The target was the Activator of Hsp90 ATPase homologue 1/2-like C-terminal domain-containing protein from Tessaracoccus.

Target sequence: MQTADPAADLTNLEVSLAVHKPLADVWSALMTPPGNEALLGTGGRLGSKGDDWRATDGSYGVTRSFHPMEQIRFSWHADGEAPRTVVDLRLSDQDGHTRLDLAQDRLPVDADLDALSSHWEDALTRLADLA

Starting nanobody, numbered sequentially along the chain: QVQLVESGGGLAKPGGSLRLSCVATGTKFRIDIMGWYRQAPGKDRELVAEITSNGSTIYADSVKGRFTISRDDAKNAVYLQMSDLKSEDTAVYYCNIDEESDTDPADPPRYYWGQGTRVTVSS

This is the structural model for those sequences.
């Protein structure tokens, strides 16, 4: 009679990239419209906290937080009815260069983690190429 | 303890209307995102609508133009006005909220689910 516990098993992924460019340069590139689109896809714009965006591939999200040169957090939906996931992109200095660490949480256990990891690795590579 | 209480579900005829309400208590921070999901028997839970702290709204394509989400931050409440109801809208509707500290990037966001309110649309 009663619905089963809605706390479905969830999973996550992490991807990282070392960028041979200063942290300030990578952050500055990210904050440009081309940098936003490198991360979020064509049509993606971070804007301010609470702003939504939609990329041409059908993904969309909401900007959650910015901490300059340290972290961006946003929600992310793969398509129209997909549940909300959370993406954290963290930037850190490593000997005058940049380390990017991206984590996506709240993924369904049946998510295609290889495809999603490739998606975010490609995004980080595009961002690194712009910096 | 965070609790979400949904209400306003029930039986409707096609073309009818219902208004869902959800009130959150026990939250620690201002709620970033409030929303509604639904789950029909044998199907996955799917997004219906969400509304952010600055008032931006997102709707599933299947409900655009028929459903309206709104929030009242003084009451920590979120509402779903459902109009032009169709049989495919039959589901259990779940309230969802997502909160986080604005000042501590190490503090992960927390989300919570209500127990659900049933909506049945039939002739």
């Amino acid at each position: 009679m009663q619905t089963a516990d809605p706390a479905a098993d969830l999973t996550n992924l992490e991807v990282s990239l070392a960028v041979h460019k200063p942290l300030a340069d990578v952050w500055s590139a990210l904050m440009t419209p081309p940098g936003n689109e490198a991360l979020l896809g064509t049509g993606g714009r971070l804007g301010s906290k609470g702003d939504d965006w939609r990329a041409t591939d059908g993904s969309y999200g909401v900007t959650r937080s910015f901490h300059p040169m340290e972290q961006i957090r946003f929600s992310w939906h793969a398509d129209g009815e997909a549940p909300r996931t959370v993406v954290d992109l963290r930037l850190s200095d490593q000997d005058g260069h940049t380390r990017l660490d991206l984590a996506q949480d709240r993924l369904p256990v049946d998510a295609d983690l290889d495809a999603l990891s490739s998606h975010w690795e490609d995004a980080l590579t595009r961002l690194a190429d712009l910096a | 303890q965070v609790q979400l209480v949904e209400s306003g579900g029930g039986l409707a005829k096609p073309g009818g209307s219902l208004r869902l309400s959800c009130v959150a208590t026990g939250t620690k921070f201002r709620i970033d995102i409030m929303g509604w999901y639904r789950q029909a028997p044998g199907k996955d839970r799917e997004l219906v609508a969400e509304i952010t702290s600055n008032g931006s709204t997102i709707y599933a394509d299947s409900v655009k133009g028929r459903f309206t989400i709104s929030r009242d931050d003084a009451k920590n409440a979120v509402y779903l006005q459902m109009s032009d109801l169709k049989s495919e809208d039959t589901a259990v509707y779940y309230c969802n909220i997502d909160e986080e500290s604005d000042t501590d990037p190490a503090d992960p966001p927390r989300y919570y689910w209500g127990q659900g309110t049933r909506v049945t649309v039939s002739s």

All structures and binding effects described here are computed predictions and would need to be confirmed by experiment.

The first variant carried D32N in the nanobody's CDR1, and its predicted effect was strongly negative. Asp32 had formed salt bridges with the target's Lys49 and Arg64. With Asn, similar in size but neutral, no reliable binding mode emerged, suggesting that the charge mattered against this basic patch. The starting sequence remained the working design.

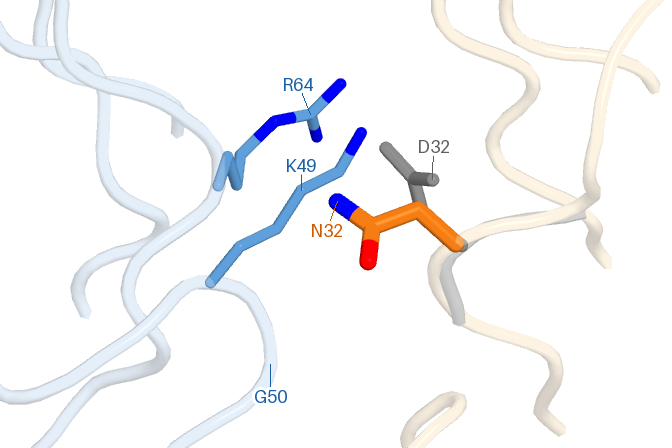
D32N beside the target's Lys49, Gly50 and Arg64, with the old side chain in gray, the new one in orange and target residues in blue. These views use one predicted model apiece and draw its polar contacts as dashes; some don't hold up in repeat predictions, and the text doesn't count them.

S53I, in CDR2, was predicted to stabilize the complex. Ser53 had only grazed the target's Lys49, and Ile lightly brushed both Lys49 and Gly50. Elsewhere, the binder's Asp32 gained packing against target Arg64, and its Asp98 against Arg84. The larger side chain may have helped seat the loops, since its own contacts explained little. This variant became the working design.

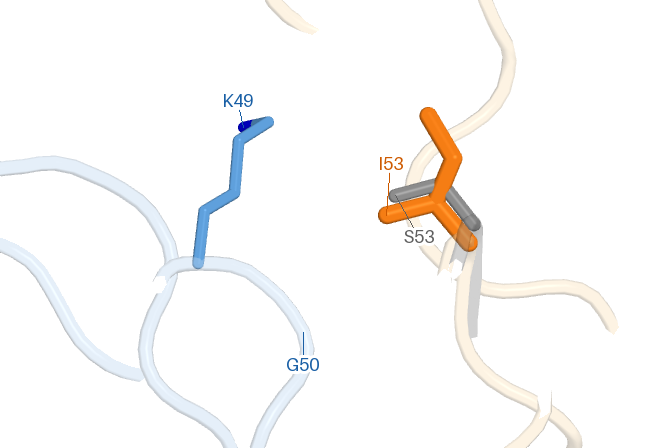
S53I with the target's Lys49 and Gly50.

For P109V, in CDR3, the predicted effect was negative. Pro109 had rested against the target's Arg73 and Val86, with a backbone hydrogen bond to Arg106. Val kept the packing and reached Arg64 but lost the hydrogen bond, while the binder's Asp32, Ile33 and Asp98 all lost packing on Arg64. Proline's rigid ring may have held the loop in a shape that suited its neighbors, and it was retained.

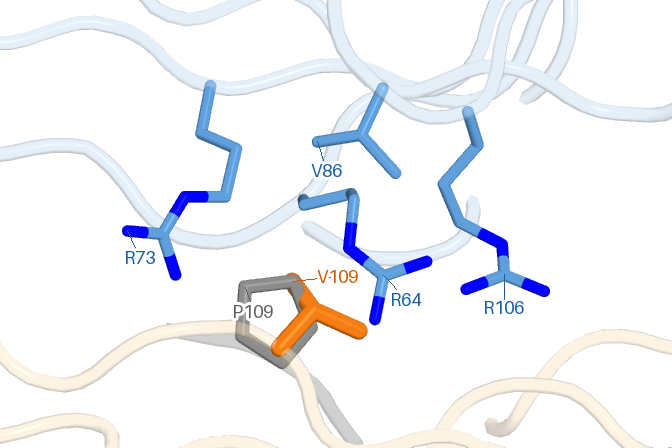
P109V among the target's Arg64, Arg73, Val86 and Arg106.

Together, the CDR2 mutations T52D and T57S were predicted to destabilize the complex severely. Thr52 had hydrogen-bonded to the backbone of target Gly50 and packed against Gly50 and Val62, whereas Thr57 had scarcely reached target Asp52. The variant could not be placed reliably and was dropped. A new carboxylate near the target's Asp51 and Asp52 might have been repelled, but the two mutations could not be separated.

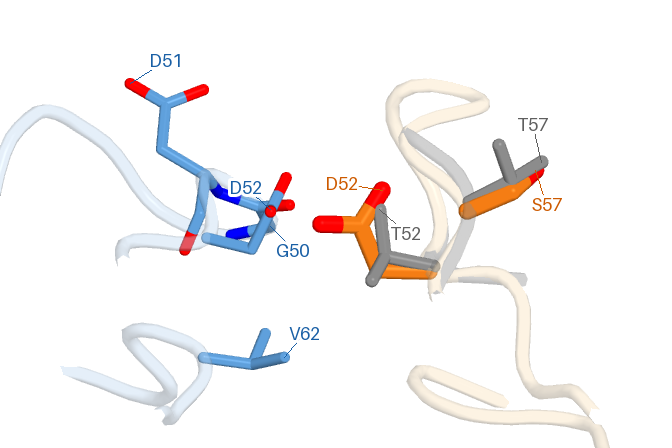
T52D and T57S laid onto the earlier design's pose, near the target's Gly50, Asp51, Asp52 and Val62.

The next variant combined I33V in CDR1 with T57Y in CDR2, and the predicted effect was strongly negative. Ile33 had nestled against the target's Val62, Arg64 and Arg84, while Thr57 sat at the edge of the site. No dependable model of the complex resulted. Either lost packing at 33 or added bulk at 57 could have been responsible, and neither mutation was kept.

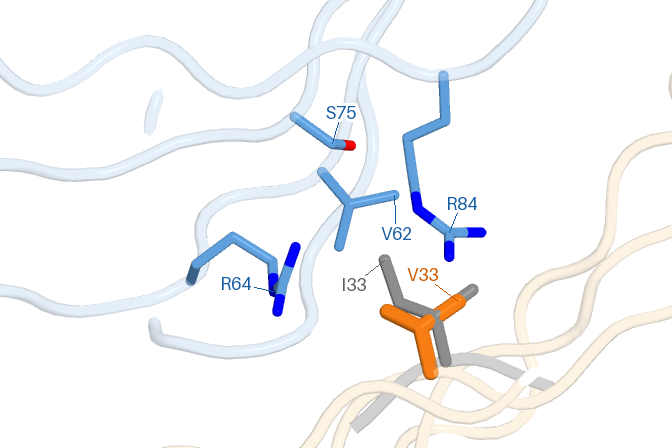
I33V with the target's Val62, Arg64, Ser75 and Arg84.

N96V, at the base of CDR3, was predicted to destabilize the complex greatly. Asn96 had hydrogen-bonded to the target's Arg84, which Val only skimmed. The binder's Asp32 and Ile58 also lost packing, although Asp102 and Pro105 gained some. A nonpolar side chain probably left the arginine's charged tip less well satisfied, so Asn96 stayed.

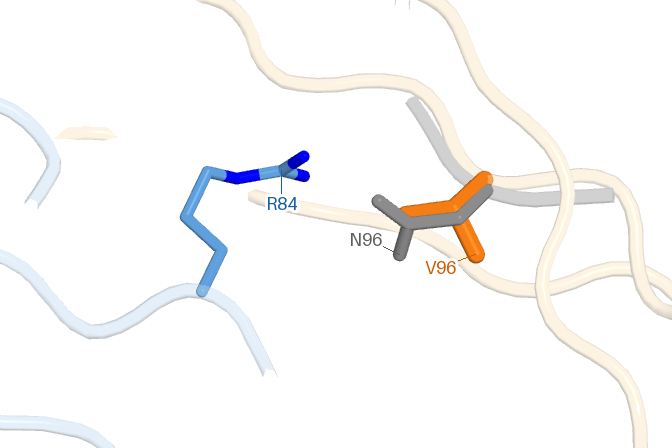
N96V beside the target's Arg84.

Pairing S56A in CDR2 with E100D in CDR3 had an essentially neutral predicted effect. Position 56 made only glancing contacts with either side chain. Glu100 had formed salt bridges with the target's Arg64 and Arg73 and a hydrogen bond with Ser65, and of these partners the shorter Asp kept only Arg73. Small packing gains by the binder's Asp102 and Pro105 may have offset the losses. The working design was unchanged.

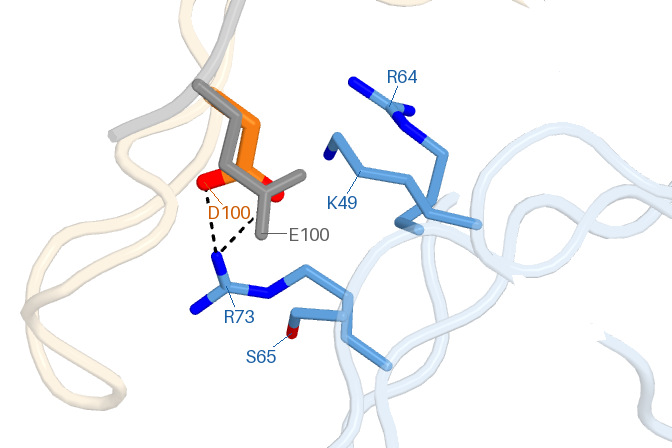
E100D with the target's Lys49, Arg64, Ser65 and Arg73.

The predicted effect of N54Y, in CDR2, was negative. Asn54 had packed on the target's Gly50 and hydrogen-bonded to Asp51. Tyr lay against Lys49 and Gly50 instead, giving up that bond. The binder's Asp32 also lost its salt bridge to Lys49, Ile33 its packing on Val62, and Thr52 its hydrogen bond to Gly50. The ring seemed a poor trade for a polar link to Asp51 and was not adopted.

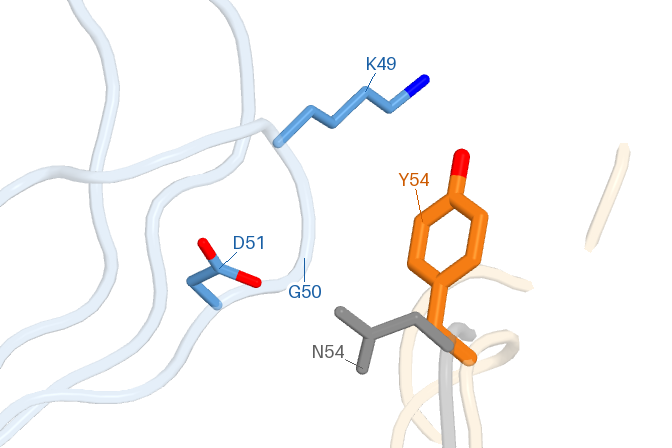
N54Y near the target's Lys49, Gly50 and Asp51.

A variant with T52S and I58N, both in CDR2, was predicted to stabilize the complex. Ser52 preserved the hydrogen bond to the target's Gly50 backbone but no longer packed on Val62. Ile58 had leaned on target Asp52 and Tyr60, whereas Asn kept Tyr60 and hydrogen-bonded to Arg54. An unfavorable approach of the binder's Lys64 to that arginine also disappeared. An amide plausibly suited this polar surface better, though neither mutation was tested alone. Both entered the working design.

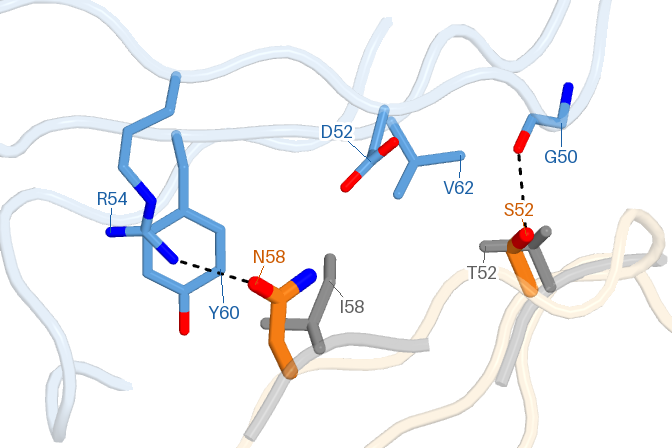
I58N and T52S with the target's Gly50, Asp52, Arg54, Tyr60 and Val62.

Y59L, also in CDR2, left the predicted stability about the same. Tyr59 had made only faint contact with the target's Gly80, and Leu had no persistent partner. The position appeared to contribute little to the interface, and Tyr was left in place.

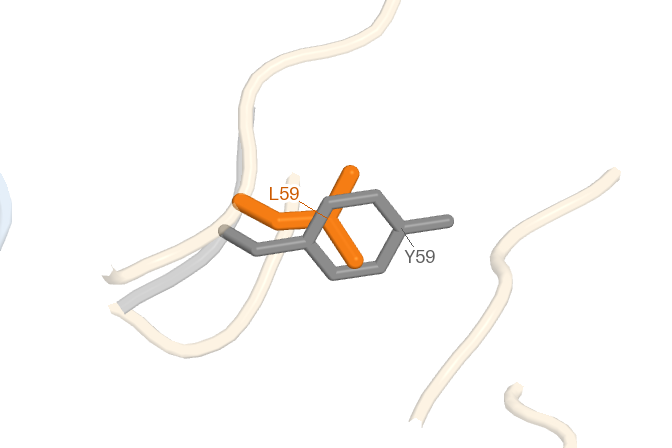
Y59L, with no target residue close enough to be drawn.

On its own, the CDR1 mutation I33V had a strongly negative predicted effect. Val is just one carbon smaller than Ile, yet the variant yielded no trustworthy binding mode. The full reach of Ile33 against the target's Val62, Arg64 and Arg84 was apparently needed. This mutation could therefore have accounted for the earlier result with T57Y, leaving the effect of Tyr57 unknown. Ile33 was kept.

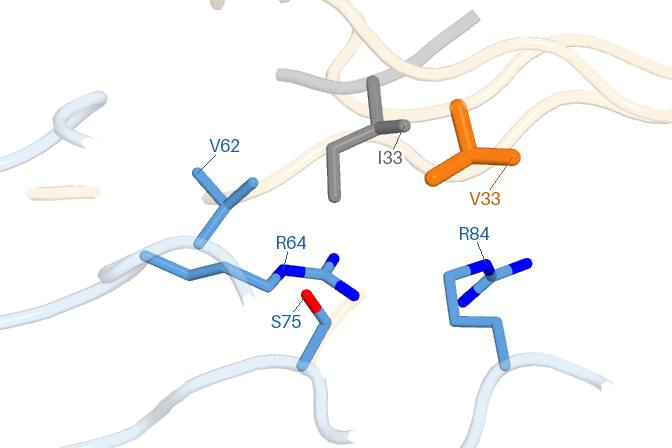
I33V facing the target's Val62, Arg64, Ser75 and Arg84.

With N54K in CDR2, the predicted effect was positive. Lys kept the packing on target Gly50, added packing on Asp51, and replaced the hydrogen bond to Asp51 with a salt bridge. The binder's Arg30 also gained a hydrogen bond to the Arg64 backbone. As with Tyr54, the binder lost the salt bridge from Asp32 to Lys49 and the hydrogen bond from position 52 to Gly50, so engagement of Asp51 was the likelier difference between the two substitutions. Lys54 joined the working design.

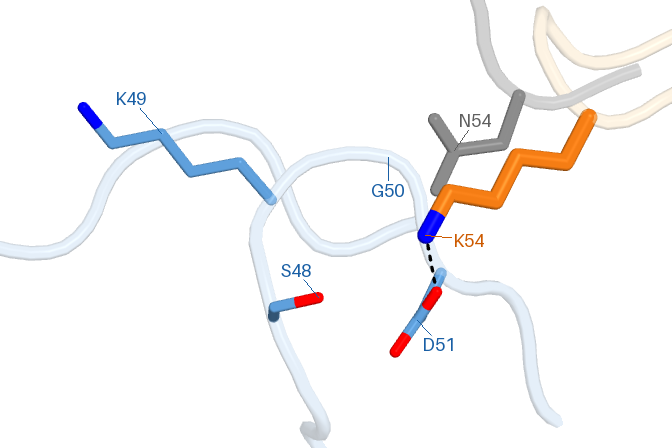
N54K beside the target's Ser48, Lys49, Gly50 and Asp51.

Y111G, in CDR3, was predicted to destabilize the complex. Tyr111 had packed against the target's Arg106, which Gly hardly reached. The binder's Arg30 lost its hydrogen bond and Asp32 its packing at Arg64, although the salt bridge to Lys49 returned. Removing the ring probably cost contact surface and loosened the loop, and the variant was set aside.

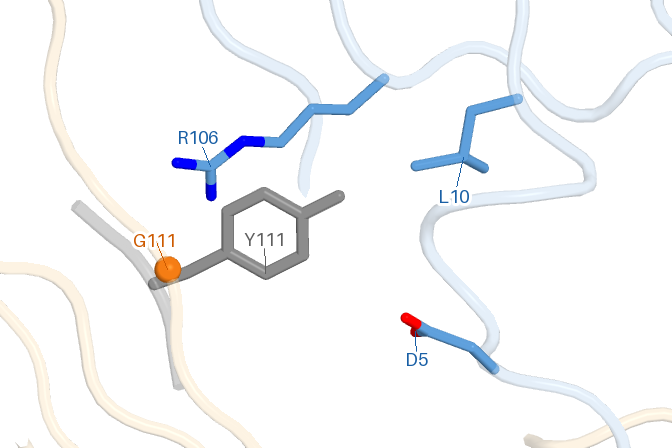
Y111G with the target's Asp5, Leu10 and Arg106.

For the neighboring CDR3 mutation Y112F, no appreciable change in stability was predicted. Tyr112 had rested on Gln2 near the target's N-terminus, and Phe touched it more lightly. The hydroxyl seemed to matter little, and the working design stayed as it was.

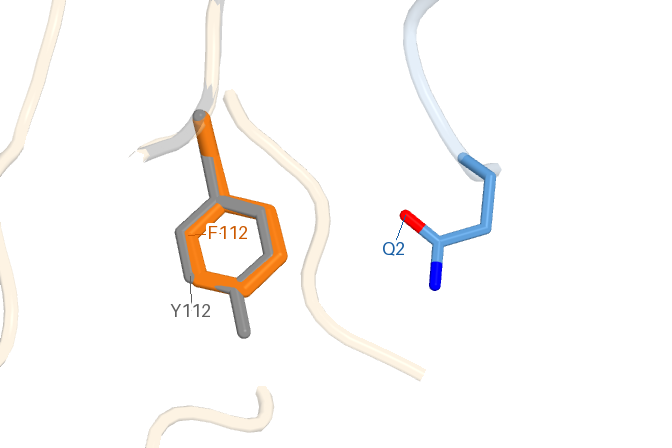
Y112F next to the target's Gln2.

D98T and Y111W, made together in CDR3, were predicted to destabilize the complex markedly. Asp98 had formed salt bridges with the target's Arg64, Arg84 and Arg106, whereas Thr managed only packing on Arg64 and a hydrogen bond to Arg84. Trp111 extended the packing on Arg106 to Arg84 and Val86. Lost charge pairing likely outweighed the extra surface, although harm from the larger ring could not be excluded. Neither mutation was carried forward.

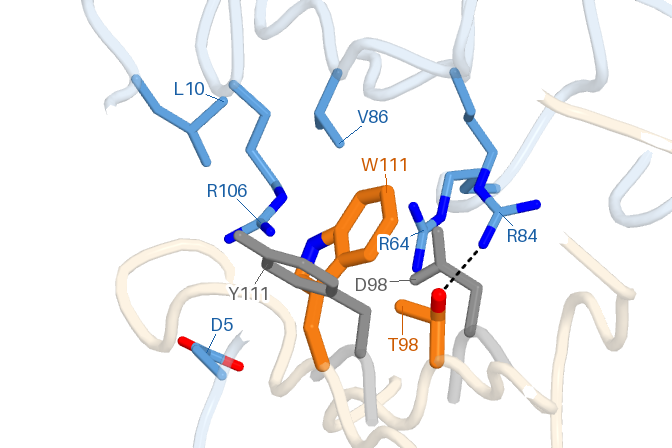
Y111W and D98T among the target's Asp5, Leu10, Arg64, Arg84, Val86 and Arg106.

Combining D98L and P109L in CDR3 gave a strongly negative predicted effect. The variant gave up both the Asp98 carboxylate and the proline that lay against target Arg73, and no credible arrangement of the complex was found. This agreed with earlier hints that charge at 98 and rigidity at 109 mattered, without showing which counted more. It too was dropped.

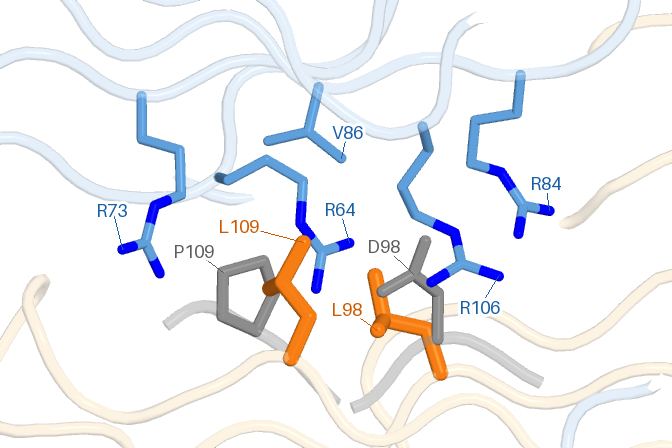
D98L and P109L with the target's Arg64, Arg73, Arg84, Val86 and Arg106.

The best design overall carried T52S, S53I, N54K and I58N, all in CDR2. Its interface was modelled with confidence, and the complex was predicted to be far more stable than the starting one.

Final sequence: QVQLVESGGGLAKPGGSLRLSCVATGTKFRIDIMGWYRQAPGKDRELVAEISIKGSTNYADSVKGRFTISRDDAKNAVYLQMSDLKSEDTAVYYCNIDEESDTDPADPPRYYWGQGTRVTVSS

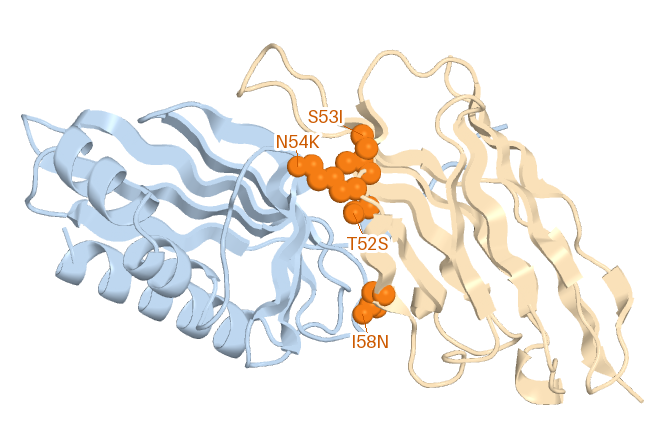
The final complex, with the target in pale blue, the binder in pale orange and the side chains that differ from the start as orange spheres.

Overall, the predictions favored a binder that met the target's cluster of Arg64, Arg73, Arg84 and Arg106 with acidic and polar side chains. These were Asp32, Asn96 and Asp98, along with an acid at 100, where Asp was tolerated in one double mutant. The binder's Glu50, never varied, also paired with Arg84. Close packing came from Ile33 against the target's Val62, Arg64 and Arg84, Pro109 against Arg73, and Tyr111 against Arg106.

Along the target's stretch from Gly50 to Arg54, the predictions favored different chemistry: a positive Lys54 to pair with Asp51, Ile at 53, and the polar combination of Ser52 and Asn58. Binder positions 59 and 112 accepted the substitutions tried without benefit.

The predictions argued against neutralizing Asp32, shortening Ile33, making position 96 nonpolar, replacing Pro109, stripping the ring from 111 or placing one at 54. On the less direct evidence of double mutants, they also disfavored removing the charge at 98 or adding an acid at 52.